The target is a DUF7660 domain-containing protein from Polycladospora coralii.

Target sequence: MKLQEMVTSIQTKADFVAFVEALEDHLETDPKAWKHTSLDDYIEAIGDWVEDMEDTLPQEPTWQIVAKMLLAASQYE

Starting nanobody, numbered sequentially rather than by an antibody scheme: EVQLLESGGGLVQPGGSLRLSCAASGRTISDLSMAWFRQAPGKERELVSEITRGGSINYADSVKGRFTISRDNSKNTLYLQMNSLKPEDTAVYYCNARAAEEFGSTRYWGQGTLVTVSS

Computed backbone of the complex, before any changes:
């Protein structure tokens, strides 16, 4: 199952934990697919993406939104 | 859907100044993170400066204090003021826009404008 499909299916905390495990596996197996492999750059991308998405994101996070943030940051250069 | 057109490049002597412009169409630049990149012959494209959608500004160490990025939302145009130019600044300069997407980003590139710093 693609990581994006996993994100859109997240409803519970357990769904989120399973997603994070899959995200870690993806970084280990295909690091070249990630735009950021240093922790500093990845953390910065998280904040930048959330800010730039503005009103597209709701005011209150959900487990799905947090997962979306983590996946998007891997590609937000 | 976003088109970027650079202008203002040319030949200039060391110590001189140039102002690059990047006219954007298709989207309002206030909704985008904007940047200048450059590529010298035989080298990889490198970030020169960035202004994020929220207004944060970053510069490469090699240009700090000499280059100034700015934007004019009313003209939908990004600028790079380049002062105290050095031969090492010789490169094709590219305008870049980044749009946030649900699972990442889309980047748009201009065709580039050549800056040559030579006596």
């Amino acid at each position: 199952m693609k990581l994006q499909e996993m994100v859109t299916s997240i409803q519970t905390k357990a769904d989120f934990v399973a997603f994070v495990e899959a995200l870690e596996d993806h970084l280990e197996t295909d690091p070249k697919a990630w735009k950021h492999t240093s922790l500093d750059d990845y953390i910065e991308a998280i904040g930048d993406w959330v800010e730039d998405m503005e009103d597209t994101l709701p005011q209150e996070p959900t487990w799905q939104i947090v997962a979306k943030m983590l996946l998007a940051a891997s590609q937000y250069e | 859907e976003v088109q970027l057109l650079e202008s203002g490049g040319g030949l200039v002597q060391p110590g001189g100044s140039l102002r690059l412009s990047c006219a954007a169409s298709g989207r309002t630049i206030s909704d985008l993170s904007m940047a200048w990149f450059r590529q010298a012959p035989g080298k990889e494209r490198e970030l020169v400066s960035e202004i994020t959608r929220g207004g944060s500004i970053n510069y490469a160490d090699s240009v700090k204090g000499r280059f100034t990025i700015s934007r004019d939302n009313s003209k939908n145009t990004l600028y790079l003021q380049m002062n105290s130019l050095k031969p090492e600044d010789t490169a094709v300069y590219y305008c870049n826009a980044r749009a946030a997407e649900e699972f990442g980003s889309t980047r748009y590139w201009g065709q580039g404008t050549l800056v040559t710093v030579s006596s």

All structures and outcomes here are computer predictions, and real binding may differ.

The first mutant changes the nanobody's CDR3 loop, with A to L at position 99 and E to Y at 101. A99 grazes the target's Y76, while E101 hydrogen-bonds through its backbone to the target's W49. Predicted binding is weaker, and the starting design remains the parent. The model cannot place this mutant reliably, so there are no new contacts to explain why.

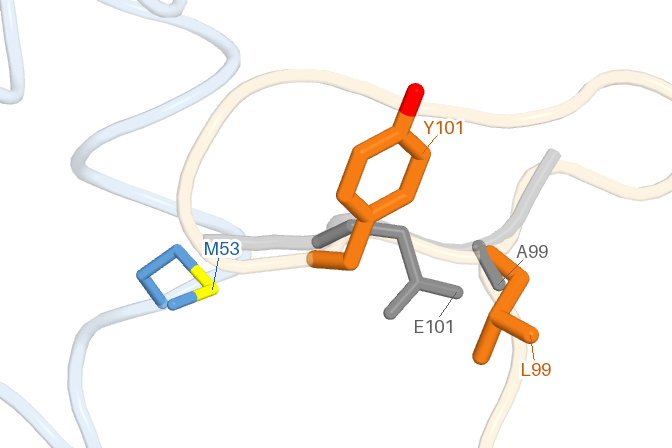
A to L at 99 and E to Y at 101 near target M53, with old side chains gray, new ones orange and target residues blue. Dashes in these pictures mark polar contacts in a single prediction; the text goes by what most predictions agree on, which may be fewer bonds.

Mutant 2 pairs S to H at position 33 in CDR1 with S to M at 105 in CDR3. S33 hydrogen-bonds to the target's D52, and S105 bonds to the backbone of target Q75 and rests against Y76. The pair strengthens predicted binding and becomes the parent. H33 keeps the bond and adds packing on D52, while M105 lies against target D48, W49 and Y76. The binder's R98 also gains salt bridges to target D48 and E51, although R53 loses its bridge to E54. Broader packing and new charge pairing may both contribute.

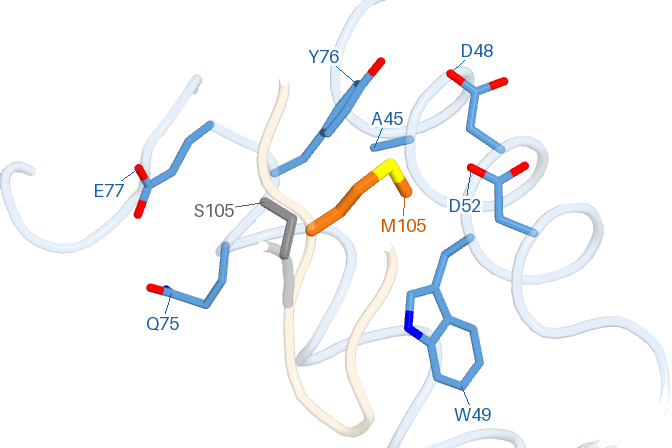
S to M at 105, with target D48, W49, Q75 and Y76.

Mutant 3 combines CDR2 mutations T to A at position 52, R to K at 53 and G to D at 54 with T to G at 106. R53 contacts the target's D52 and E54, and G54's backbone bonds to E54. The threonines only brush the target. Predicted binding is much weaker, with no dependable pose. An aspartate so near the target's acids could be repelled.

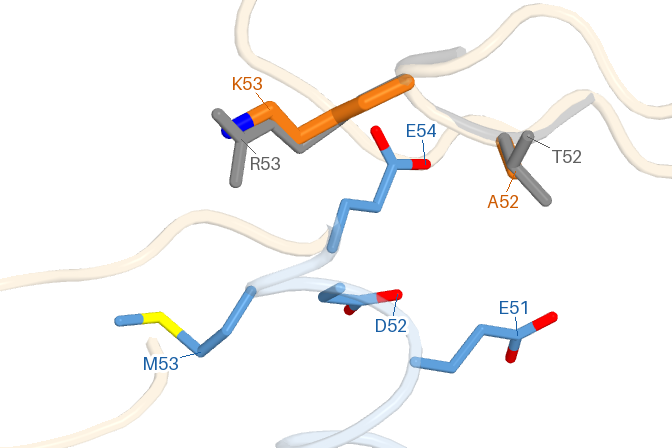
R to K at 53 and T to A at 52, overlaid on the parent's pose beside target E51, D52 and E54.

Next come R to I at positions 53 and 98, E to R at 101 and F to I at 103. The arginines face the target's acidic stretch from D48 to E54, E101 bonds to W49, and F103 sits against target Q4, V7, K68 and L71. The result is far weaker predicted binding and an uncertain placement. Isoleucine cannot form R98's salt bridges, which is one plausible cost.

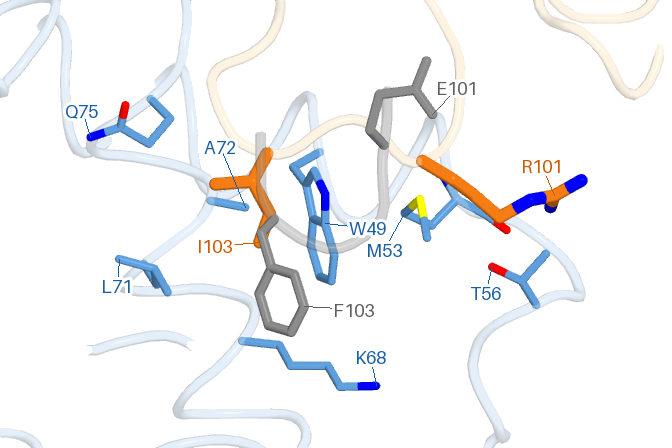
F to I at 103 and E to R at 101, overlaid on the parent's pose with target W49, K68 and L71.

Mutant 5 takes L to G at position 32, T to K at 52, G to L at 54 and M to G at 105. L32 has no lasting contact, T52 skims target E51 and E54, G54 bonds to E54, and M105 packs against D48, W49 and Y76. Predicted binding is stronger, making this the parent. K52 forms salt bridges with target E44 and D48, and L54 packs against E51 and bonds to it through the backbone. These gains may outweigh the lost methionine packing and a new closeness between binder E50 and target E44, both negative.

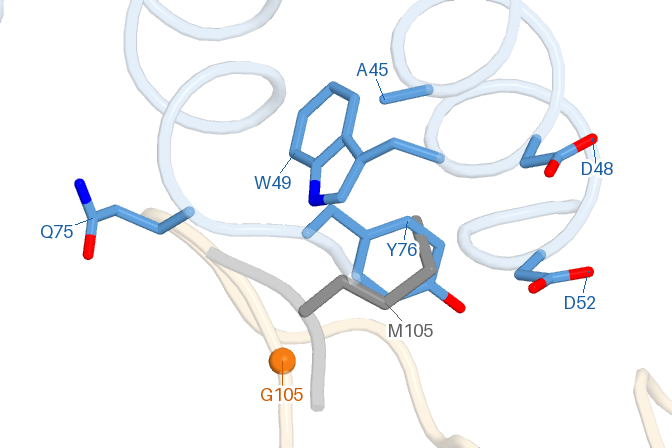
M to G at 105, with target D48, W49 and Y76.

Mutant 6 has R to Y at position 53 and E to R at 101. In the parent, R53 forms salt bridges with target D52 and E54, and E101 holds its backbone bond to W49. Predicted binding weakens sharply, and no reliable complex emerges. Tyrosine gives up the charge pairing, though R101 may also be responsible.

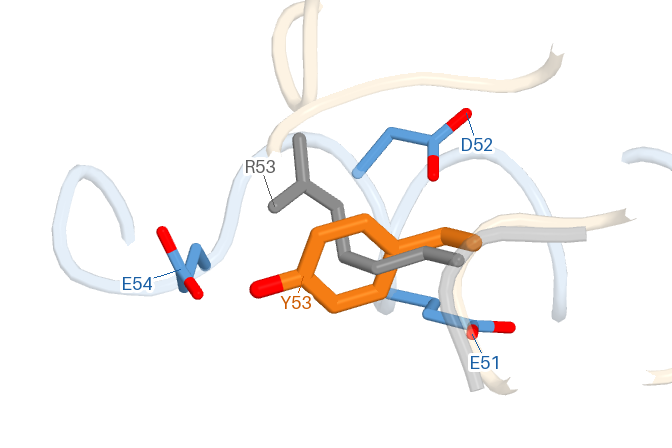
R to Y at 53, overlaid on the parent's pose near target E51, D52 and E54.

In mutant 7, the mutations are A to G at positions 99 and 100 and E to G at 102. A99 grazes target Y76, A100 nestles against D52, M53 and Y76, and E102 pairs with K68. Binding is predicted to be much weaker, with the pose unresolved. Glycines remove packing and a salt bridge, and probably loosen the loop.

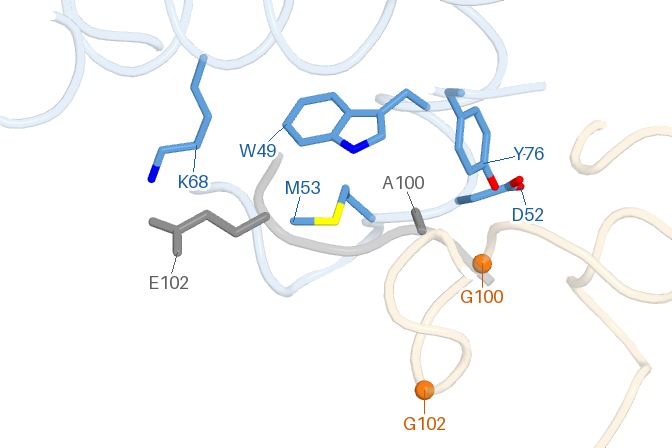
A to G at 100 and E to G at 102, overlaid on the parent's pose with target M53, K68 and Y76.

Mutant 8 brings K to V at position 52, E to V at 101, G to S at 104 and G to R at 105. K52 bridges target E44 and D48, the backbones of E101 and G104 bond to W49, and G105 lightly meets Y76. Far weaker predicted binding follows, without a trustworthy pose. Valine forfeits the lysine's salt bridges, and side chains replacing the glycines might distort the loop.

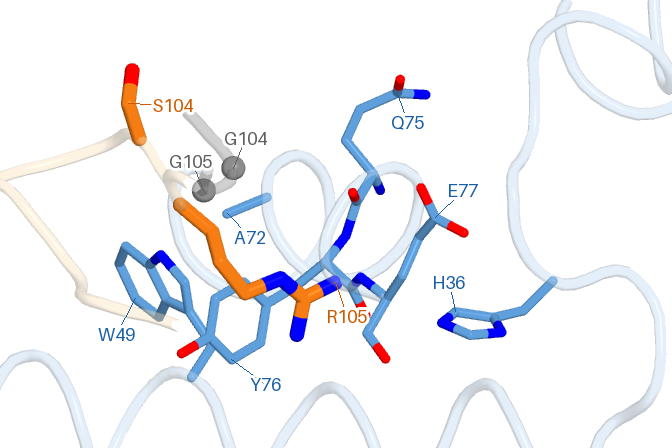
G to R at 105 and G to S at 104, overlaid on the parent's pose with target W49, Q75 and Y76.

Mutant 9 stays within CDR3: R to L at position 98, A to M at 100, F to V at 103 and G to H at 104. R98 engages target D48, D52, Y76 and E77. A100 lies against M53, F103 against V7 and L71, and G104 bonds to W49. Predicted binding is much weaker, and the model settles on no clear placement. Lost charge, reduced packing and crowding are all candidates.

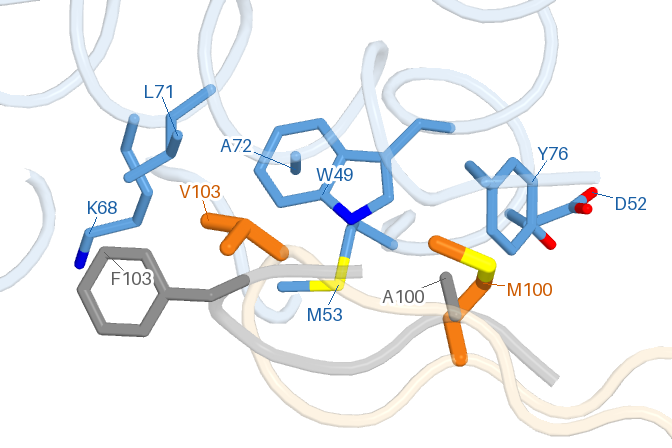
F to V at 103 and A to M at 100, overlaid on the parent's pose with target M53, L71 and Y76.

Mutant 10 carries A to S at position 100, E to K at 102 and G to Y at 104, where the old residues meet target M53, K68 and W49 respectively. These greatly weaken predicted binding and leave the pose uncertain. K102 would face another positive charge, and tyrosine may not fit where glycine did.

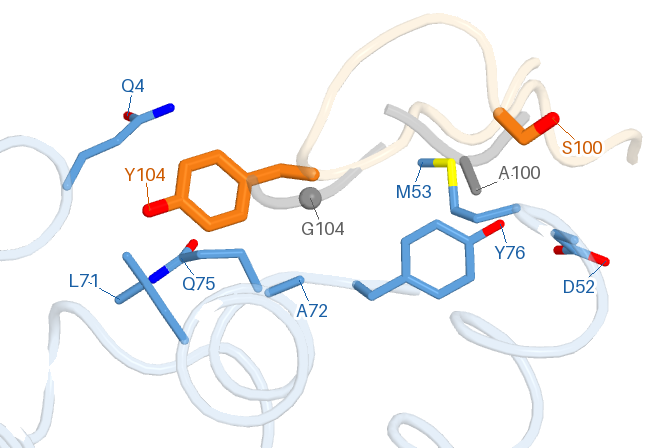
G to Y at 104 and A to S at 100, with target M53, L71, Q75 and Y76.

Mutant 11 swaps L to F at position 54, E to D at 102, F to L at 103 and G to T at 105. The outgoing residues contact target E51, K68, the patch around V7, and Y76, in that order. Predicted binding is far weaker, again without a reliable pose. Aspartate keeps the charge and leucine the greasiness, so reach and shape may matter too.

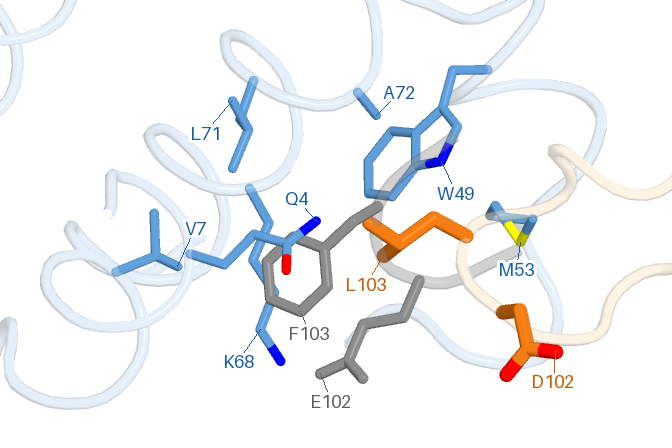
F to L at 103 and E to D at 102, with target V7, K68 and L71.

For mutant 12, the mutations are R to M at position 98, F to Q at 103 and R to Y at 107. R98 pairs with target D48 and D52, F103 covers V7 and L71, and R107 bonds to the backbone of E77. Predicted binding becomes much weaker, and the placement is unclear. Removing positive charges beside an acidic surface, along with an aromatic ring, is a likely explanation.

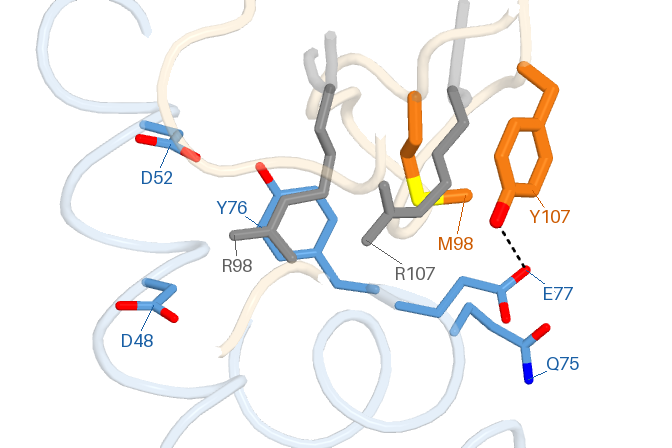
R to M at 98 and R to Y at 107, with target D48, D52, Y76 and E77.

Mutant 13 makes H to S at position 33, restoring the starting residue, and A to K at 99. By now H33 only brushes target D52, as A99 does Y76. Predicted binding is stronger, and both mutations are carried forward. The contacts do not explain this: both new residues stay peripheral, and binder R53 loses its bridge to D52. Extra positive charge near an acidic target might help from a distance.

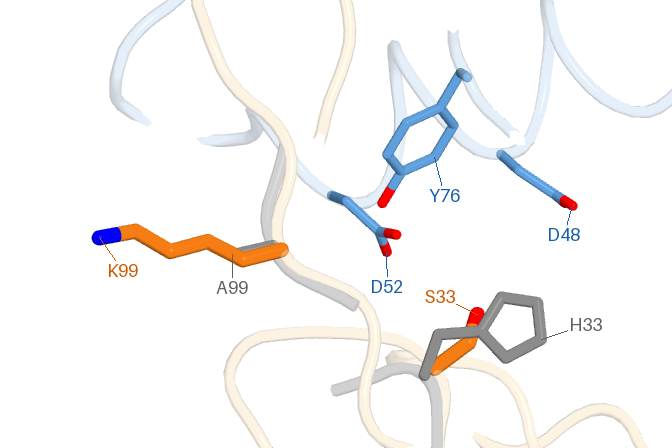
H to S at 33 and A to K at 99, with target D48, D52 and Y76.

Mutant 14 joins R to K at position 53 with F to N at 103. R53 contacts target E51 and bridges to E54, while F103 spans Q4, V7, K68 and L71. Predicted binding comes out weaker. K53 preserves those interactions, but N103 reaches only Q4, which suggests that the lost hydrophobic packing is the larger cost.

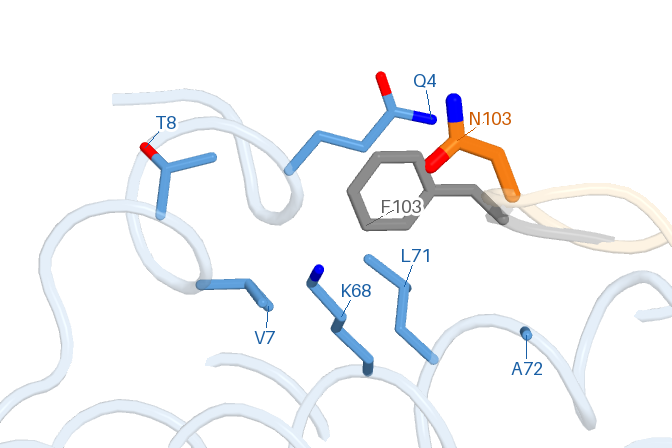
F to N at 103, with target Q4, V7, K68 and L71.

Mutant 15 has D to L at position 31, L to N at 54 and N to K at 58. D31 grazes target D52, L54 packs against E51 with a backbone bond, and N58 skims E44. With stronger predicted binding, this becomes the parent. N54 packs against E51 and hydrogen-bonds to it, L31 makes no lasting contact, and K58 stays peripheral. Binder E50 no longer sits close to target E44 or D48, so reduced repulsion is a plausible contributor.

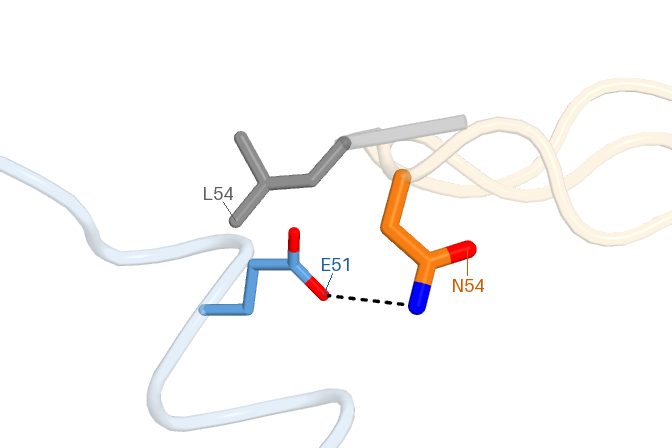
L to N at 54, beside target E51.

Mutant 16 combines I to R at position 29, R to V at 98, F to V at 103 and R to L at 107. I29 grazes target T56, R98 bridges to D48, F103 covers the patch around V7, and R107 bonds to E77's backbone. Predicted binding is much weaker. R29 gains a salt bridge to target D55, but V98 retains only packing against Y76, and V103 and L107 make just glancing contact. The new bridge apparently cannot offset the losses in CDR3.

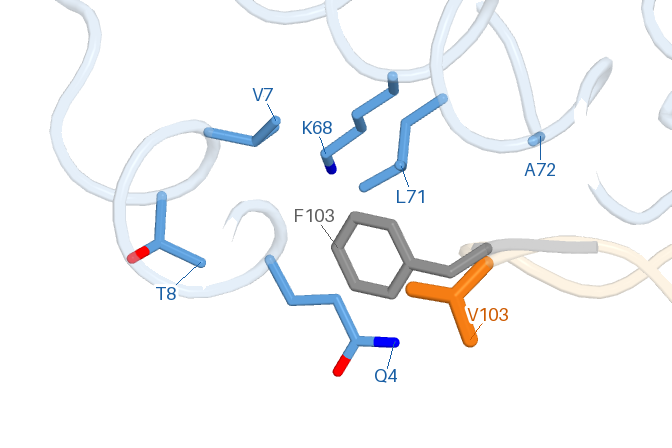
F to V at 103, with target Q4, V7, K68 and L71.

Mutant 15 is the best design overall, with far stronger predicted binding than the start and a confidently modelled interface. Its changes from the starting nanobody are L31, G32, K52, N54, K58, K99 and G105.

Final sequence: EVQLLESGGGLVQPGGSLRLSCAASGRTISLGSMAWFRQAPGKERELVSEIKRNGSIKYADSVKGRFTISRDNSKNTLYLQMNSLKPEDTAVYYCNARKAEEFGGTRYWGQGTLVTVSS

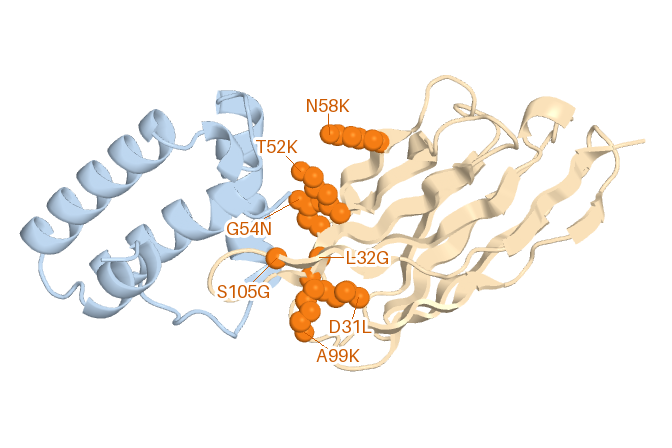
The final complex, with the target pale blue, the binder pale orange and side chains that differ from the start as orange spheres.

Every mutant changed several residues, so individual preferences are inferences. The predictions favor positive and polar side chains facing the target's acids: binder K52 against E44 and D48, R53 against E54, N54 against E51, R98 against D48, and R107 at the backbone of E77.

They also favor keeping the center of CDR3. That means a small A100 against target M53 and Y76, an acidic E102 opposite K68, an aromatic F103 over V7 and L71, and E101 and G104 offering their backbones to W49. Every mutant that altered binder positions 100 to 104 had weaker predicted binding. The models argue against rewriting that stretch, removing the positive charge at 53 or 98, or placing more acids beside the target's own.